The target is the YcgL domain-containing protein EDC23_2505 from Thiohalophilus.

Target sequence: MNAVSCYVYRSRRKPGTYVYLPVENDWSDVPEHIQQILGETEQFLELALTPERQLALCTGADVIAAIQEQGFYLQMPPGDKSVTSL

Starting nanobody, numbered sequentially: QVQLQESGGGLVQPGGSLRLSCAASGGTITYGYYSWVRQAPGEGREWVSSIKGRTGRTFYADSVKGRFTIARDNVKNTLYLLMDSLKSDDTAVYYCAKVFSPGSVDDFDHWGQGTQVTVSS

All structures and binding outcomes here are computed predictions, not measurements.

The first design makes the binder replacements Y31->F, Y33->W, S104->N and D106->S. In CDR1, Y31 rests against target D29 and Q70, while Y33 touches target V23 and hydrogen-bonds to D26; the two CDR3 residues lack steady contacts. With these replacements, the binder's predicted hold tightens, and the design becomes the baseline. F31 now meets target E69 and Q70, W33 keeps only target V23, N104 stays free and S106 grazes target V4. The new rings may fit better, but no single replacement can be credited.

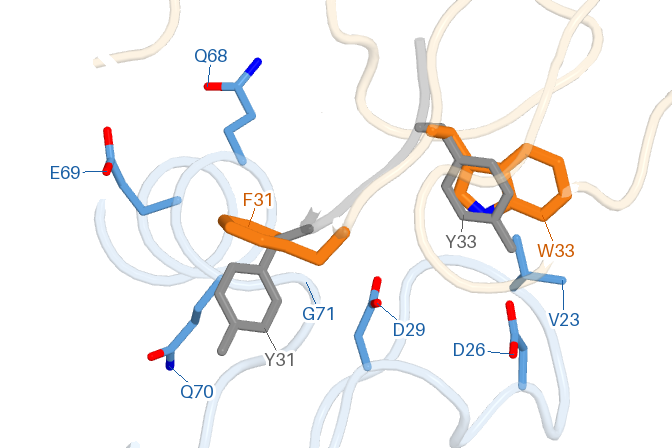
Y31->F and Y33->W, with old side chains in gray, new ones in orange, and target residues including V23, D26, E69 and Q70 in blue. Throughout, dashed lines are the polar contacts of just the one model drawn; only those that persist from model to model count as bonds in the text.

P102->I replaces a CDR3 proline lying against target V23. This binder is predicted to be far weaker than the baseline. No reliable pose emerges, perhaps because the loop needs proline's rigidity.

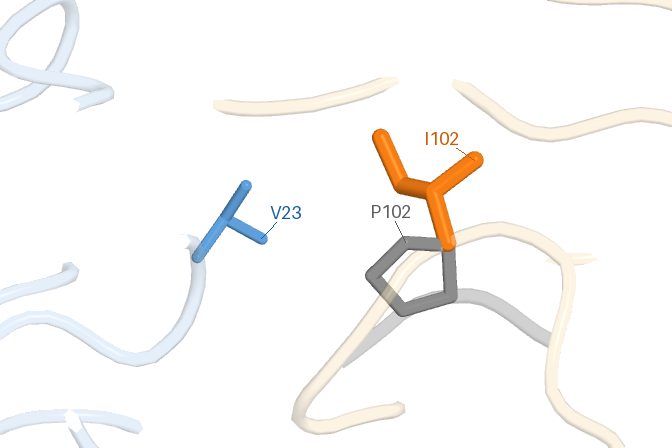
P102->I beside target V23.

D107->Y changes a CDR3 aspartate that hydrogen-bonds to the backbone of target N2. The predicted effect on binding is an improvement, and Y107 joins the baseline. The tyrosine settles against target P51 and I64, while binder F108 leaves target M1. Covering nonpolar surface plausibly outweighs the lost hydrogen bond.

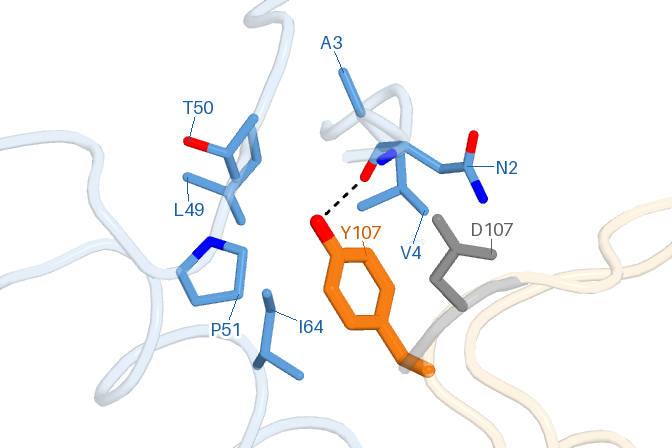
D107->Y near target N2, P51 and I64.

The next design pairs F100->V with Y107->R in CDR3. F100 nestles among target V4, C6, P22, I64 and I67, and Y107 covers target P51 and I64. With both replacements, the modeled hold loosens sharply. The binder cannot be placed reliably; valine probably underfills a hydrophobic patch that also suits arginine poorly.

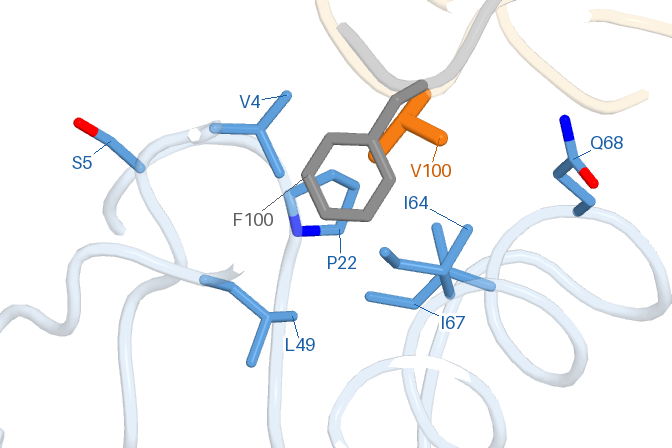
F100->V, overlaid on the earlier pose, among target V4, P22, I64 and I67.

S101->K and Y107->P alter a serine that skims target P22 and V23, and the tyrosine against target P51 and I64. The resulting binder is expected to be much weaker than the baseline. K101 makes only glancing contacts, and P107 meets target N2 instead. Binder F108 gains contacts, but F100 loses target C6. Proline may distort the loop, although the lysine could share the blame.

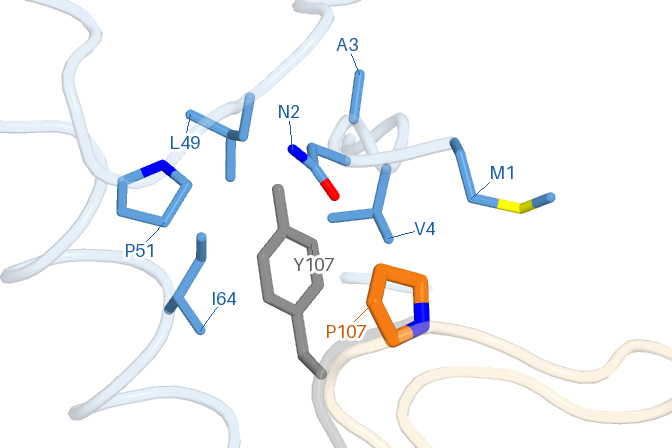
Y107->P near target N2, P51 and I64.

F31->R comes with K52->N. F31 lies against target E69 and Q70, while K52, in CDR2, forms salt bridges with target D26 and D29 and a hydrogen bond with S28. The computed effect on binding is a large reduction. No dependable pose remains, and removing the positive charge beside those aspartates is one plausible cause.

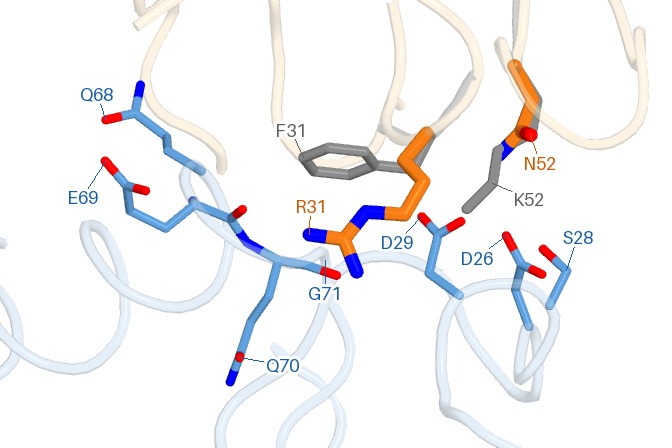
F31->R and K52->N, overlaid on the earlier pose, near target D26, D29, E69 and Q70.

Another design combines W33->Y, Y34->F, N104->S and Y107->D. W33 touches target V23 and Y107 touches target P51 and I64; the others have no steady partner. With this set, the predicted hold loosens. Y33 regains its hydrogen bond to target D26, but D107 only brushes target M1 and V4. Binder K52 also loses target S28, and F100 loses target C6. The result fits the earlier preference for tyrosine over aspartate at 107, without isolating it.

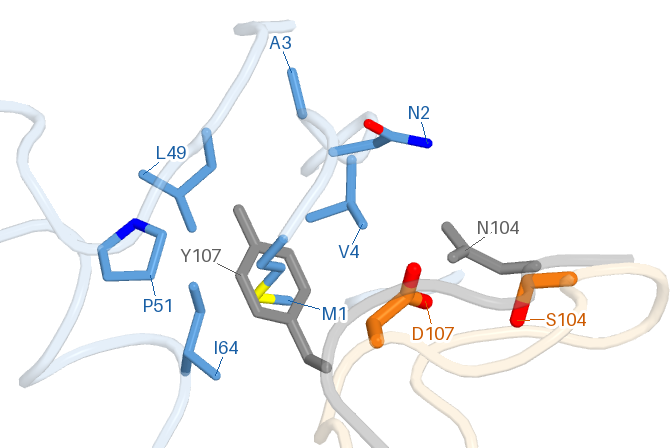
Y107->D and N104->S, with target M1, V4, P51 and I64.

D109->A removes a CDR3 carboxylate that only just reaches target Q68. The alanine binder is predicted to be weaker than the baseline. A109 still grazes that glutamine. Binder F108 gains target V4, P51 and a backbone hydrogen bond to Q68, while F100 loses target C6. The aspartate may therefore act indirectly, by shaping the loop.

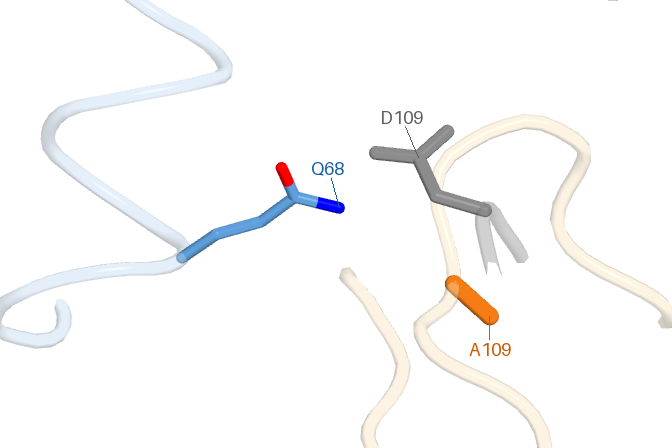
D109->A beside target Q68, with the old binder overlaid on the new pose.

F31->Y, W33->F, V105->L and Y107->D are tried together. V105 has no steady contact, whereas F31 meets target E69 and Q70, W33 meets target V23, and Y107 meets target P51 and I64. Against the baseline, the predicted effect is a steep drop in binding. The pose is uncertain, possibly because several aromatic contacts are disturbed at once.

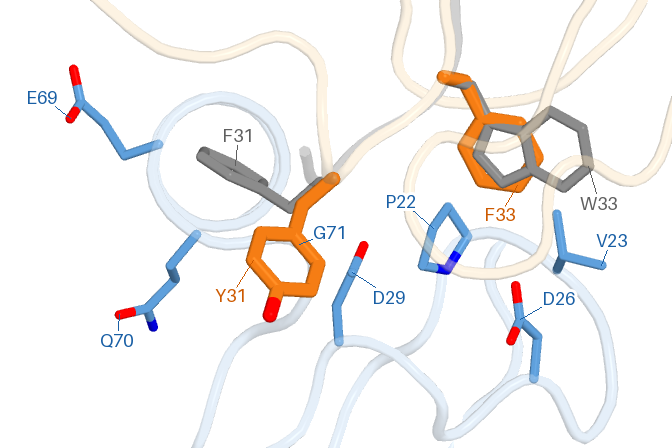
F31->Y and W33->F, overlaid on the earlier pose, near target V23, E69 and Q70.

T30->N in CDR1 and V105->L in CDR3 change residues with no lasting target contact. With this pair, the predicted hold tightens, and both enter the baseline. Neither new side chain steadily touches the target, so their contacts do not explain the gain.

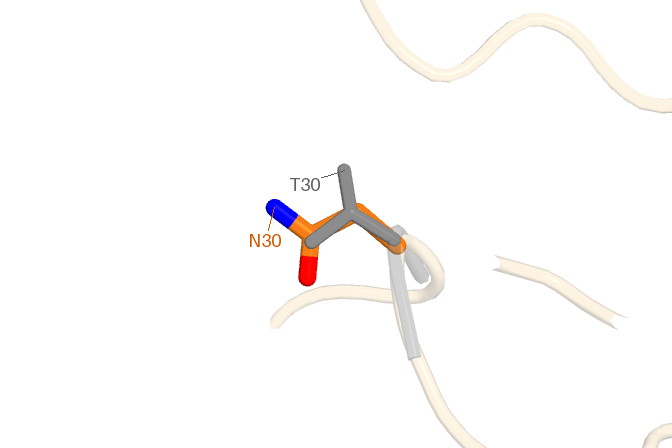
T30->N, with no target residue close enough to draw.

R54->M and K98->I remove two positive charges. R54, in CDR2, lies against target S28, hydrogen-bonds to its backbone and forms a salt bridge with D29. K98, in CDR3, hydrogen-bonds to the backbone of target Q68. This binder is modeled as far weaker than the baseline. It has no trustworthy pose, likely because nonpolar side chains cannot supply those polar bonds.

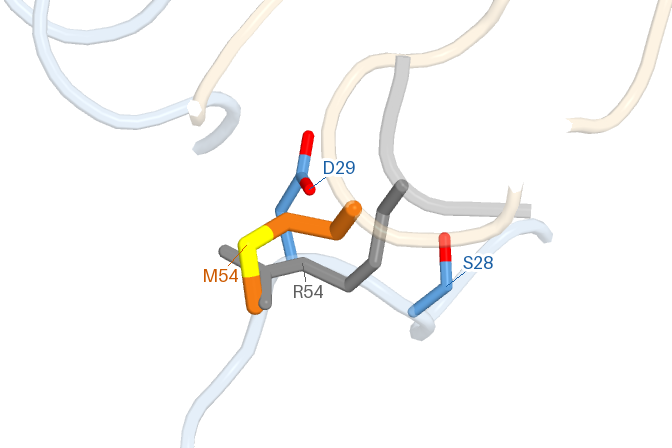
R54->M beside target S28 and D29.

S106->W enlarges a CDR3 residue that lightly touches target M1 and V4. The expected effect on binding is a large reduction. Tryptophan presses against target M1, N2 and V4, and the pose shifts: binder K98 gains packing with target Q68, but K52 loses target S28 and F108 loses target I67. The added bulk appears to displace useful contacts.

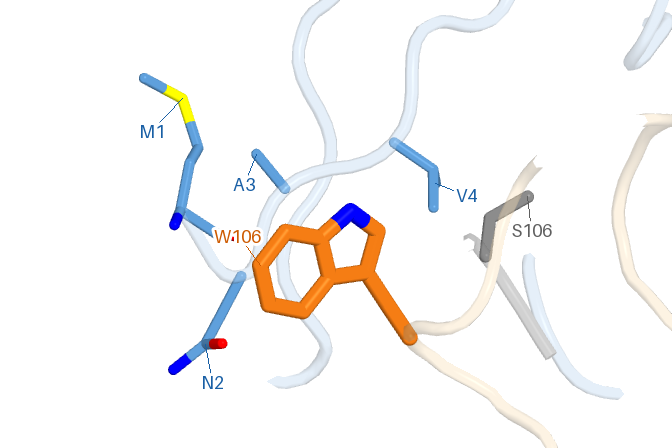
S106->W near target M1, N2 and V4.

G32->F adds a ring to a CDR1 glycine whose backbone hydrogen-bonds to target D29. With it, the computed hold loosens greatly. F32 trades that bond for contact with target E69, Q70 and G71, and binder F31 moves to target D29. Binder W33 gains a hydrogen bond to target D26, but R54 loses its salt bridge. Glycine probably leaves room that its neighbors need.

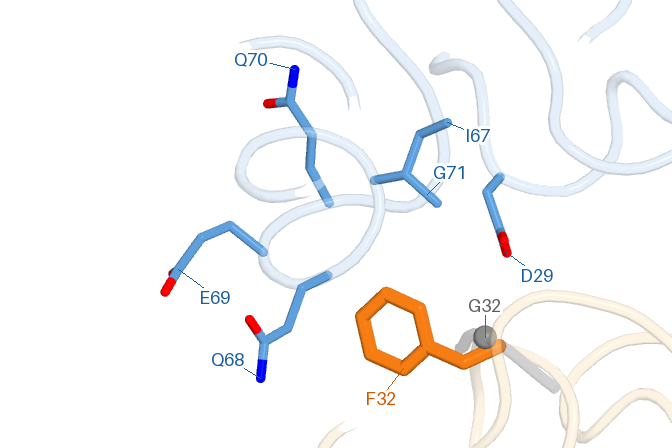
G32->F near target D29, E69, Q70 and G71.

R54->L and S106->V replace the arginine that engages target S28 and D29, and the serine that skims target M1 and V4. The binder carrying both is predicted to be weaker than the baseline. V106 rests on target V4 and L54 on target S28, but the arginine's hydrogen bond and salt bridge are gone. Nonpolar contact seems insufficient to repay them.

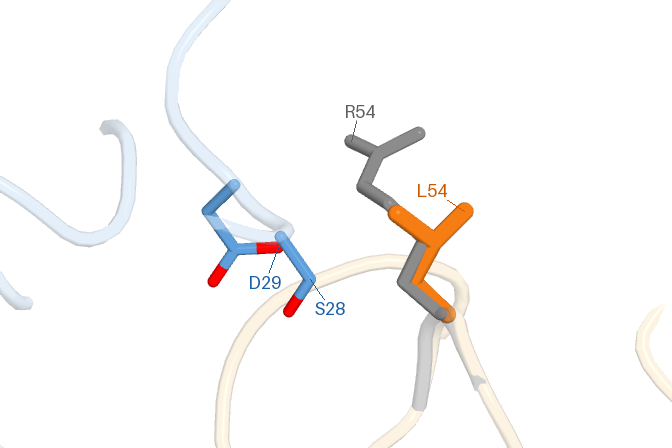
R54->L beside target S28 and D29.

F108->E replaces a CDR3 ring lying along the target's helical I64, I67 and Q68. The modeled effect is a large loss of binding. E108 finds no steady partner, and binder F100 loses target C6. A carboxylate is presumably too costly to bury against the isoleucines.

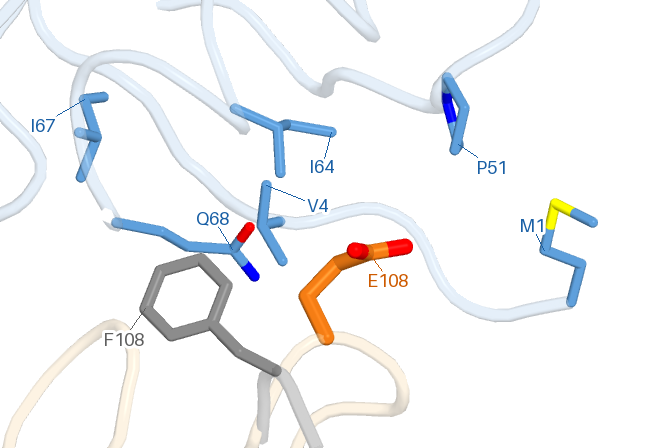
F108->E near target I64, I67 and Q68.

F31->K changes the ring that contacts target E69 and Q70. With lysine, the predicted hold loosens. K31 keeps target Q70 but forms no salt bridge with E69, suggesting that this site rewards a broad packing surface more than an opposite charge.

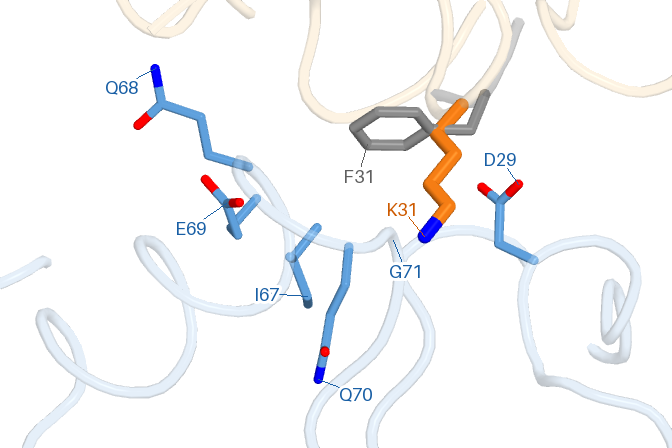
F31->K near target E69 and Q70.

W33->M, R54->N, P102->I and Y107->F span all three loops. W33 and P102 touch target V23, and R54 engages target S28 and D29; in the present baseline, Y107 merely grazes target M1. This binder is computed to be far weaker than the baseline. Its pose is unresolved. P102->I was already damaging alone, so little can be inferred about the others.

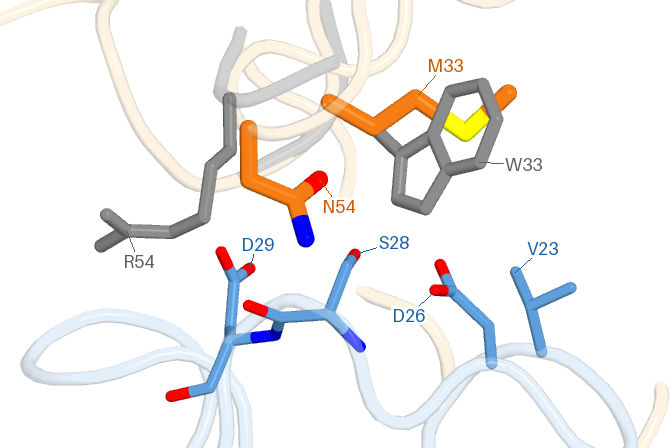
R54->N and W33->M, overlaid on the earlier pose, near target V23, S28 and D29.

K52->D and F100->N alter the lysine bonded to target D26, S28 and D29, and the ring surrounded by target M1, V4, C6, P22, I64 and I67. The predicted effect on binding is a severe reduction. No convincing pose is found. The new aspartate probably repels the acidic loop, while asparagine poorly matches the hydrophobic patch.

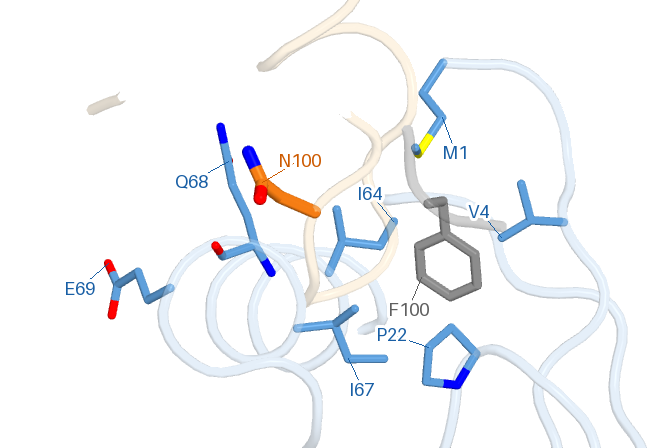
F100->N, overlaid on the earlier pose, among target V4, P22, I64 and I67.

P102->S puts a small polar residue in place of the proline against target V23. With serine, the predicted hold loosens markedly. Again the binder cannot be placed with confidence. Since both isoleucine and serine fare badly, proline's backbone constraint is a likelier explanation than size alone.

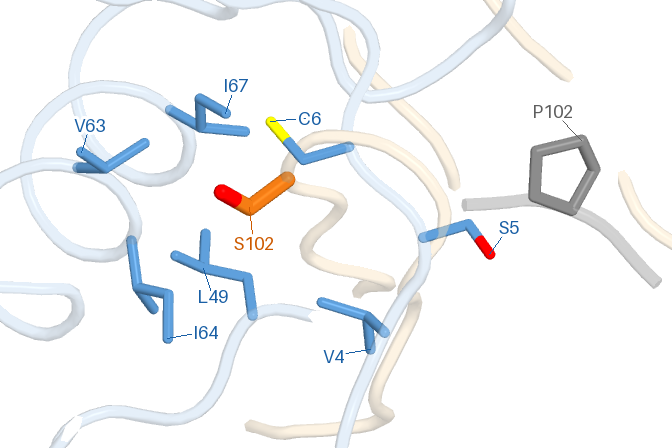
P102->S, with target V4, C6, L49, I64 and I67.

The best design carries T30->N, Y31->F, Y33->W, S104->N, V105->L, D106->S and D107->Y. It is predicted to bind far better than the start, with a confidently modeled interface.

Final sequence: QVQLQESGGGLVQPGGSLRLSCAASGGTINFGWYSWVRQAPGEGREWVSSIKGRTGRTFYADSVKGRFTIARDNVKNTLYLLMDSLKSDDTAVYYCAKVFSPGNLSYFDHWGQGTQVTVSS

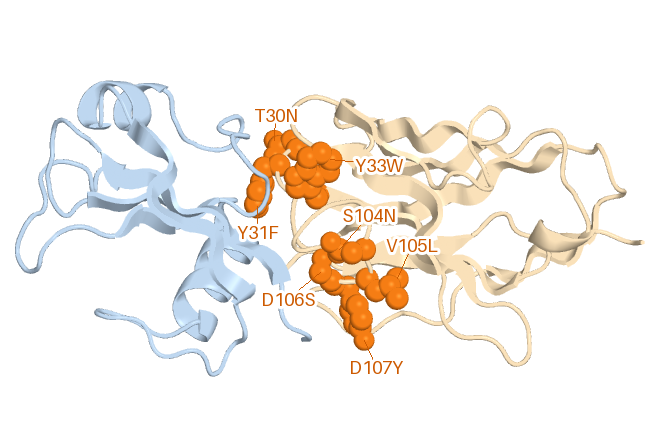
The final complex, with the target pale blue, the binder pale orange and side chains that differ from the start as orange spheres.

The predictions favor a binder that matches two kinds of target surface. For the hydrophobic patch around target V4, P22, I64 and I67, they favor aromatic rings at binder F100 and F108. For the acidic loop bearing target D26 and D29, they favor positive charges at binder K52 and R54. The evidence for positions 52, 54 and 100 comes from contacts and combined replacements only.

Around this core, the favored binder keeps F31 against target E69 and Q70, W33 and a rigid P102 against target V23, and a glycine at 32. Binder K98 and framework Q1 supply hydrogen bonds to target Q68. Tyrosine is preferred to aspartate at 107, although its packing does not persist in the final model, and aspartate is preferred to alanine at 109. The predictions disfavor bulky rings at 32 or 106, small or polar substitutes for the core aromatics, loss of the CDR2 charges and replacement of P102.